# Side-chain swaps in a minibinder against a (2Fe-2S)-binding protein

The site on this (2Fe-2S)-binding protein mixes nonpolar side chains with charged and polar groups across its strands and loops. A binder has to cover the former while leaving the latter access to water or suitable partners.

Target: MAKVIFMHFDKETDGLYDAKIGEPIVRLAKEKKIPIAFECQEGSCGSCLVTVEHISNKEPTSYMEDFELDKLVELGAITAKEASHCQQFTISPKVRLACQMLVKGDVLIKPYKG

Starting 81-residue minibinder: GELSDAEKRARAKERSLEMIEEMGELIRDMLEYNGVDVNISADRLADVAADQFVAAGMEDDDDQGSVLIAMYQAVNVLANQ

Predicted complex (target, then binder):
């Protein structure tokens, strides 16, 4: 089990929740009624952008795929330099597509403020 | 070895003080979001966080995730006083 914090989404549904390792973030958000938009659910439209606070020594979500880094650059959420840095050092950026995220550890998630 | 509850609490408080110093912007964001006075002393906040860490049965104070979870709970405790 891991702890997931949603903050700044909605005062009534924000909170700390238990999640199973491997559980999609979108499934948890839908179950707890967190207002994250999921227009396409395939990572193409950018409606599910979120900010991730790294709160564990371990990677808190699933590995970032190259297609997601490319999409984040296309959407203007990160720069090409940031994407290259993430690839080079095998780290996740602070902005992710929630529809591509699986729970792997404790994580704090906030809306994208871009 | 085995640590007493007081020793566990003292270590958790030290880690919480470090977190307040190193991640101050996030902690201030938590305080403001929950309506807690952002001028709360670091010692007071860390003390409540250490209580939450021990109360939750957490043991690994080197895990920043656990410390941050305890901090989040501390802010919520303070918000409801």
């Amino acid at each position: 089990m891991a702890k997931v914090i949603f903050m700044h989404f909605d005062k009534e549904t924000d909170g700390l929740y238990d999640a199973k390792i491997g559980e999609p973030i979108v499934r948890l958000a839908k179950e707890k009624k967190i207002p994250i938009a999921f227009e396409c659910q395939e990572g193409s439209c950018g409606s599910c952008l979120v900010t991730v606070e790294h709160i564990s020594n371990k990677e808190p979500t699933s590995y970032m795929e190259d297609f997601e880094l490319d999409k984040l650059v296309e959407l203007g959420a990160i720069t090409a330099k940031e994407a290259s840095h993430c690839q080079q050092f095998t780290i996740s950026p602070k902005v992710r597509l929630a529809c591509q995220m699986l729970v792997k550890g404790d994580v704090l998630i906030k809306p994208y403020k871009g | 070895g085995e640590l007493s509850d007081a020793e566990k609490r003292a270590r958790a408080k030290e880690r919480s003080l470090e977190m307040i110093e190193e991640m101050g912007e996030l902690i201030r964001d938590m305080l403001e979001y929950n309506g807690v006075d952002v001028n709360i002393s670091a010692d007071r906040l860390a003390d409540v966080a250490a209580d939450q860490f021990v109360a939750a049965g957490m043991e690994d104070d080197d895990d920043q995730g656990s410390v941050l979870i305890a901090m989040y709970q501390a802010v919520n405790v303070l918000a409801n006083q």

All structures and outcomes here are computed from models of the interface, not measured. Each step makes swaps in the template, the best binder so far, and is compared with it.

## 1. Asn34→Tyr

Binder Asn34, in helix 1, has no consistent target contact. Predicted binding strengthens with tyrosine, and this variant becomes the template. Tyr34 rests against target Met7, probably covering nonpolar surface that asparagine misses. Binder Tyr33 gains a hydrogen bond to the target's His8 backbone, and binder Tyr72 reaches target Gly15.

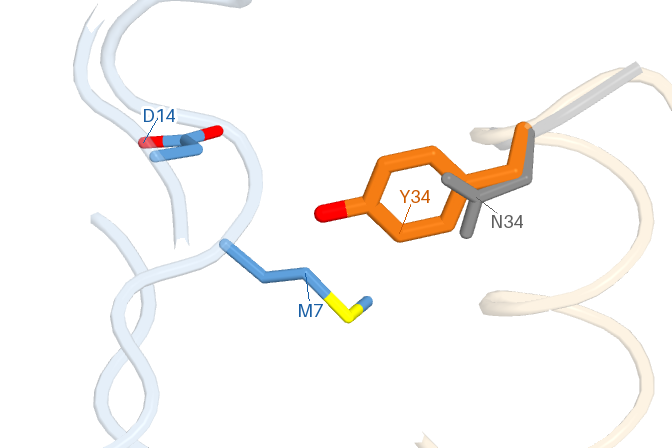
Asn34→Tyr beside target Met7 and Asp14, with the old side chain gray, the new one orange and target residues blue. Only one of the repeated predictions is pictured each time, with dashes for its possible hydrogen bonds; the discussion ignores those that don't recur across predictions.

## 2. Gly65→Ala

In helix 3, binder Gly65 grazes target Ile55, Ser56 and Asp106. Alanine makes predicted binding far weaker, so the template stands. No reliable pose emerges, suggesting that this close approach leaves no room for even a methyl group.

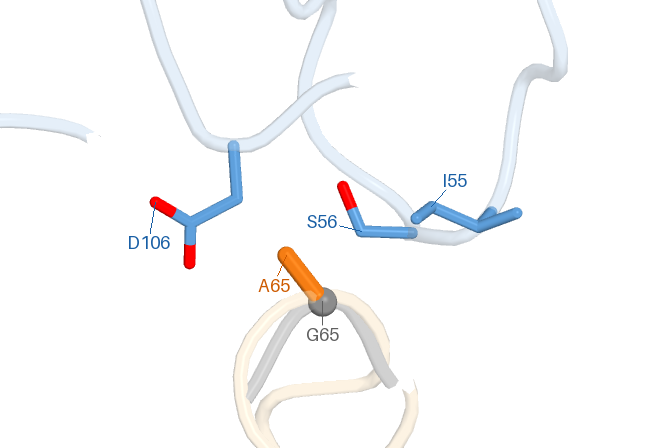
Gly65→Ala, laid onto the template's pose, near target Ile55, Ser56 and Asp106.

## 3. Ser66→Thr and Leu68→His

Binder Ser66 brushes target Asp106, while binder Leu68 lies against target Ile55 and Leu108. The pair is predicted to bind much more weakly and is dropped. Its placement is uncertain. Polar histidine may suit those aliphatic neighbours poorly, but neither swap is tested alone.

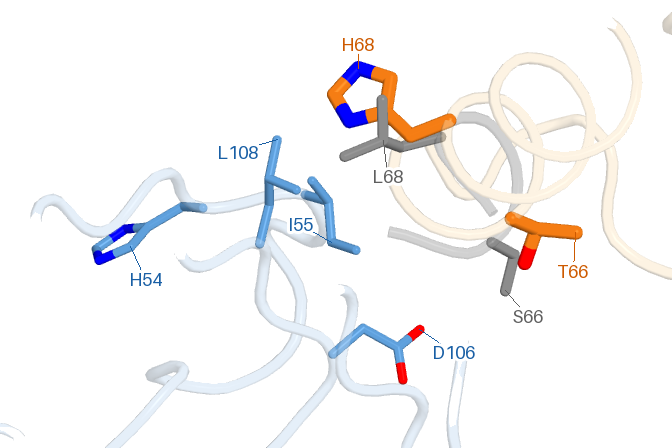
Ser66→Thr and Leu68→His with target Ile55, Asp106 and Leu108.

## 4. Leu68→Trp

Tryptophan replaces the binder leucine that contacts target Ile55 and Leu108. Modelled binding weakens sharply, and leucine stays. Trp68 keeps only target Ile55; binder Leu26 picks up target Leu108, and binder Tyr72 leaves target Gly15. The bulky indole may shift the surrounding interface.

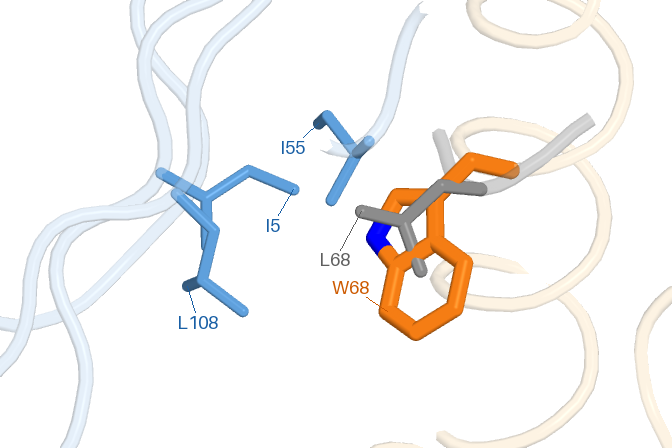
Leu68→Trp among target Ile5, Ile55 and Leu108.

## 5. Tyr33→Ile

Binder Tyr33, in helix 1, nestles against target Met7, His8, Lys11 and Asp14. It hydrogen-bonds to the target's His8 backbone and Asp14 and, through its own backbone, to Lys11. With isoleucine, predicted binding is far weaker, and the template is unchanged. The variant lacks a dependable pose, plausibly because isoleucine offers neither tyrosine's reach nor its hydroxyl.

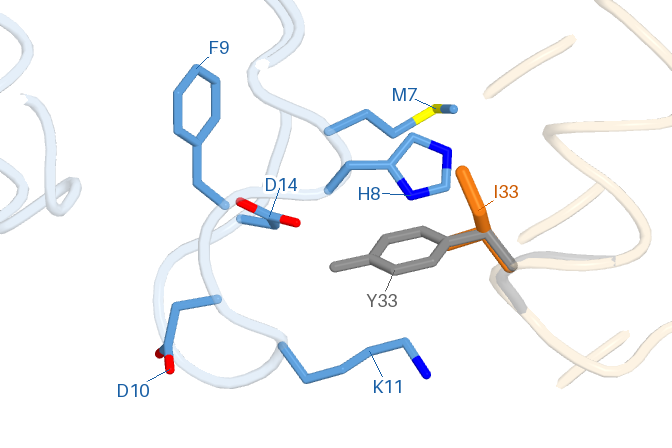
Tyr33→Ile, laid onto the template's pose, beside target Met7, His8, Lys11 and Asp14.

## 6. Gly65→Asn

Asparagine adds a polar side chain where binder Gly65 skims target Ile55, Ser56 and Asp106. Computed binding is much weaker, so glycine remains. As with alanine, the binder cannot be placed reliably, which points to crowding whatever the polarity.

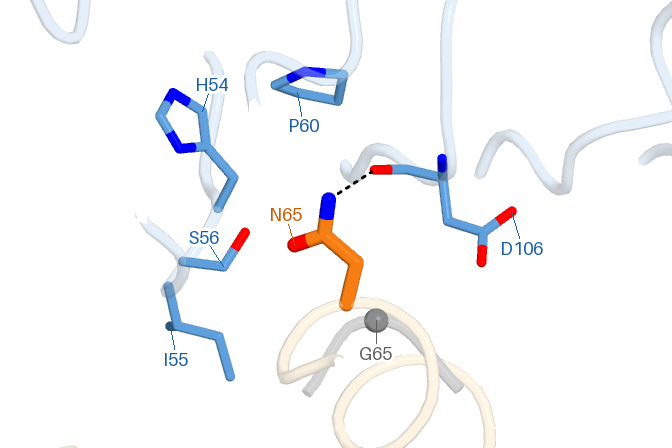
Gly65→Asn near target Ile55, Ser56 and Asp106.

## 7. Glu2→Pro and Ile69→Glu

Binder Glu2, in a loop, makes no lasting target contact; Ile69, in helix 3, touches target Lys3, Ile5 and Leu16. Together the swaps give stronger predicted binding, and both enter the template.

Glu69 forms a salt bridge with target Lys3 and retains Leu16, though it sits near the target's like-charged Asp18. Binder Gln64 gains contact with target Ile55 and a hydrogen bond to Asp106, while binder Leu26 moves from target Glu53 to Leu108. Pro2 remains unengaged, so the salt bridge is the likelier cause, although it is not isolated.

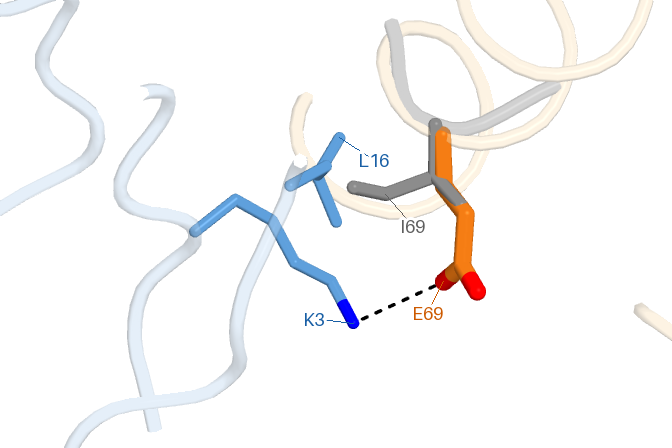
Ile69→Glu with target Lys3 and Leu16, the old binder laid onto the new pose.

## 8. Asp29→Trp

Binder Asp29, in helix 1, touches and hydrogen-bonds to target His8 and forms a salt bridge with target Lys110. Tryptophan greatly weakens predicted binding and is discarded. No trustworthy pose results; lost charge pairing and added bulk may both contribute.

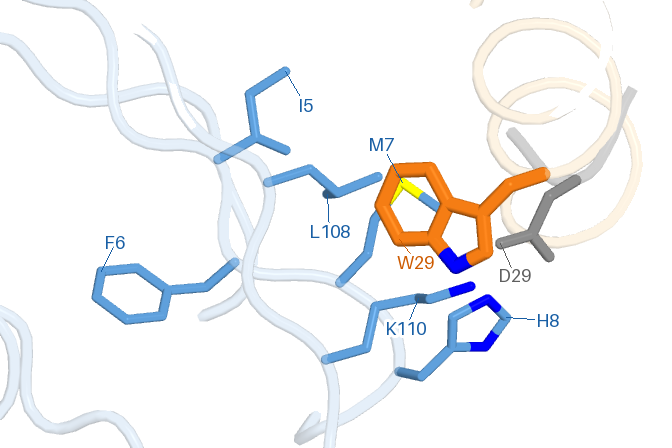
Asp29→Trp, laid onto the template's pose, near target Met7, His8 and Lys110.

## 9. Asp29→Met

A flexible, nonpolar chain replaces the binder carboxylate that engages target His8 and Lys110. Binding is predicted to be far weaker, and aspartate stays. Met29 only grazes target Met7 and Lys110, and binder Tyr33 loses its hydrogen bonds to target His8 and Lys11. Polar bonding at position 29 may therefore steady the next helical turn.

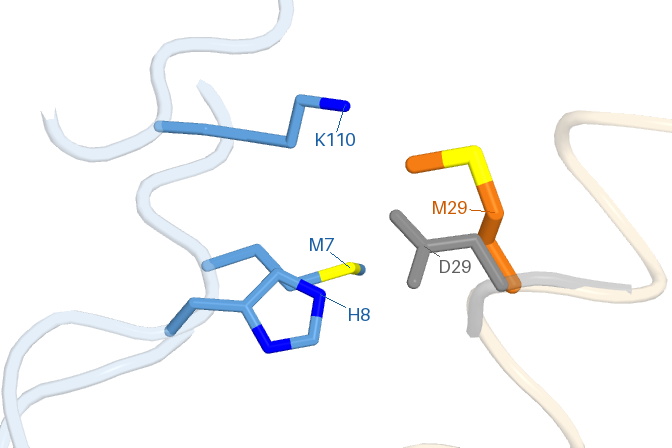
Asp29→Met beside target Met7, His8 and Lys110.

## 10. Asp29→Gln

Glutamine puts a neutral amide where binder Asp29 meets target His8 and Lys110. Predicted binding is essentially unchanged, and the template keeps aspartate. Gln29 hydrogen-bonds to target Glu53 and Lys110. Packing also shifts: binder Leu68 gains target Lys3 and Leu16, while binder Met30 loses target Met7. Hydrogen bonds can apparently stand in for the salt bridge.

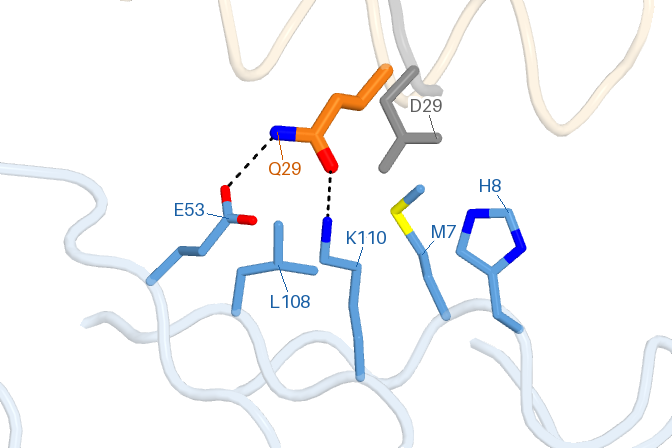
Asp29→Gln with target His8, Glu53 and Lys110.

## 11. Tyr33→Glu

This swap exchanges the binder ring lying against target Met7, His8, Lys11 and Asp14 for an acid. The result is much weaker modelled binding, so tyrosine is retained. The pose is unresolved. Glutamate probably sacrifices ring packing and may be repelled by target Asp14.

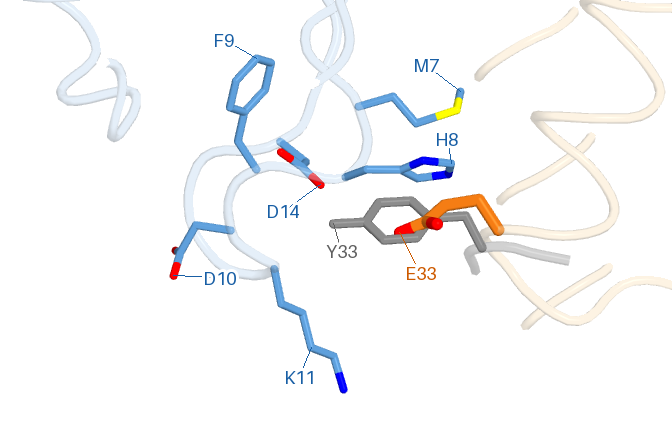
Tyr33→Glu near target Met7, His8, Lys11 and Asp14.

## 12. Leu26→Val and Tyr33→Asp

In helix 1, binder Leu26 touches target Leu108, and binder Tyr33 engages target Met7 and the following loop. Predicted binding weakens greatly, and neither swap is kept. Val26 preserves its contact. Asp33 still meets target Met7 and His8, but loses tyrosine's hydrogen bonds and brings negative charge near target Asp14. The other position 33 variants make this the likelier cause, though valine may contribute.

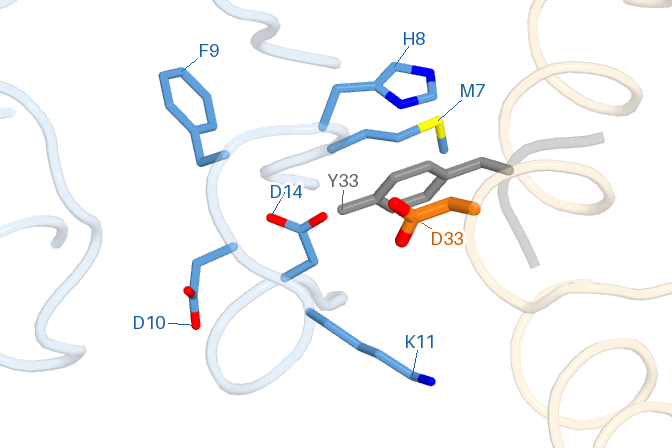
Tyr33→Asp beside target Met7, His8 and Asp14.

## 13. Leu68→Phe

In the current template, binder Leu68 sits against target Ile5 and Ile55. Phenylalanine strengthens predicted binding and is carried forward. Its ring keeps both neighbours and adds target Leu108. Elsewhere, binder Leu26 regains target Glu53, and binder Gln64 loses its hydrogen bond to target Asp106. A phenyl ring seems to fill this nonpolar patch better than leucine, without tryptophan's bulk or histidine's polarity.

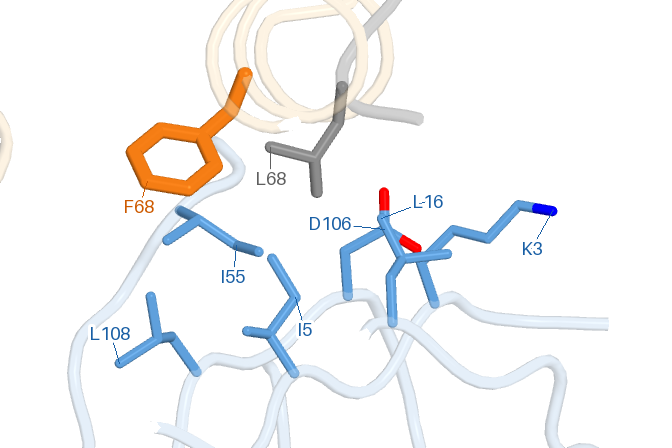
Leu68→Phe among target Ile5, Ile55 and Leu108.

## 14. Gln64→Trp

Binder Gln64, in helix 3, lies along target Ile55, Ser56 and Asn57. Computed binding is far weaker with tryptophan, leaving the template as it is. Trp64 makes only glancing contact with target Ile55 and Ser56, perhaps because a rigid ring cannot follow this loop as glutamine does.

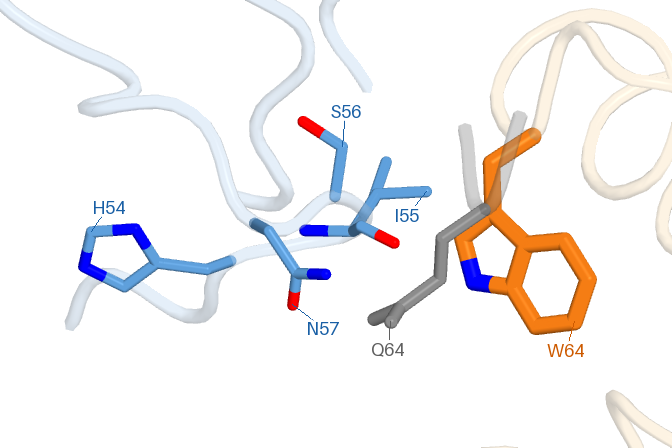
Gln64→Trp beside target Ile55, Ser56 and Asn57.

## 15. Tyr72→Met

Further along helix 3, binder Tyr72 covers target Ile5, Gly15 and Leu16. Methionine yields much weaker predicted binding and is not adopted. It touches the same residues, so its own contacts do not explain the result. The effect may be indirect: binder Tyr33, Tyr34 and Gln64 lose packing against target Asp14, Met7 and Ile55, respectively.

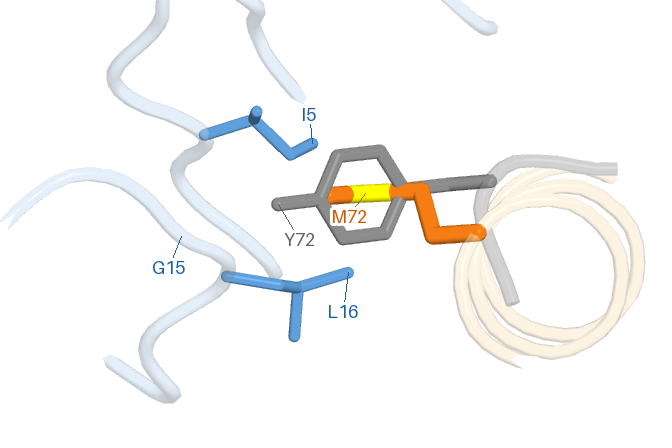
Tyr72→Met with target Ile5, Gly15 and Leu16.

## 16. Leu26→Met and Gln64→Glu

Binder Leu26 contacts target Glu53 and Leu108, and binder Gln64 contacts target Ile55, Ser56 and Asn57. Predicted binding becomes far weaker, and both swaps are set aside. Met26 keeps its partners, but Glu64 retains only target Ser56. Binder Tyr34 and Phe68 lose target Met7 and Leu108, respectively. Added negative charge near target Asp106 could be responsible, although the swaps' effects cannot be separated.

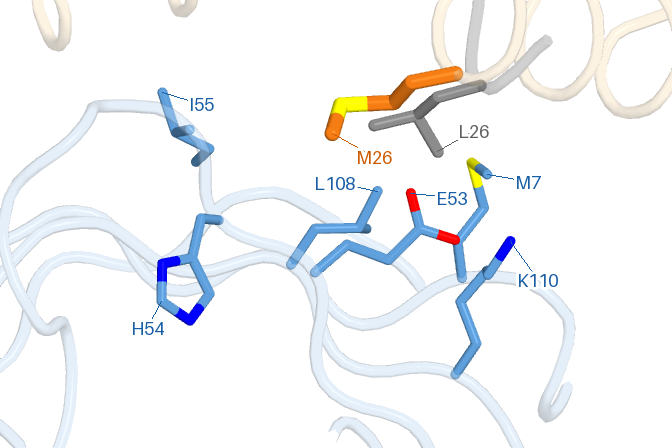
Leu26→Met near target Glu53 and Leu108.

## The best design

The variant from step 13 ranks highest, carrying Glu2→Pro, Asn34→Tyr, Leu68→Phe and Ile69→Glu. Its predicted binding is far stronger than the starting design's, and its interface is modelled with confidence.

Final sequence: GPLSDAEKRARAKERSLEMIEEMGELIRDMLEYYGVDVNISADRLADVAADQFVAAGMEDDDDQGSVFEAMYQAVNVLANQ

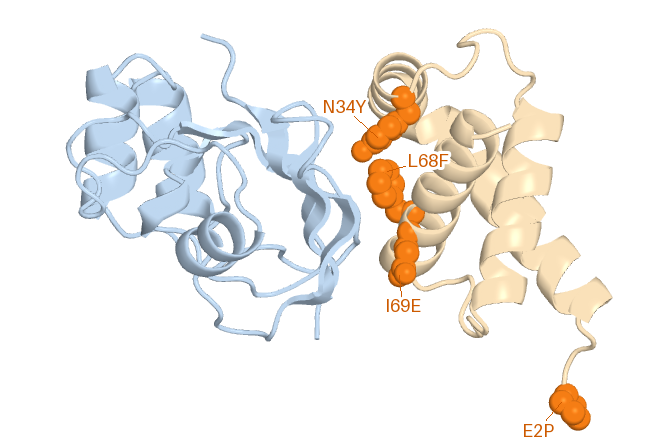
The final complex, with the target pale blue, the binder pale orange and side chains that differ from the start as orange spheres.

## What this target wants

On binder helix 1, the predictions favor tyrosine at 33 to pack and hydrogen-bond along the target's His8–Asp14 loop, and tyrosine at 34 to join binder Met30 against target Met7. Position 29 suits a polar partner for target Lys110, either aspartate or glutamine.

On helix 3, they favor glutamine at 64 and glycine at 65 beside the target's Ile55 loop, phenylalanine at 68 across target Ile5, Ile55 and Leu108, and tyrosine at 72 over target Ile5, Gly15 and Leu16. Glutamate at 69, facing target Lys3, looks useful, though its support comes from a paired swap.

The models argue against acids or isoleucine at 33, nonpolar residues at 29, added bulk at 65, tryptophan at 64 or 68, and methionine at 72.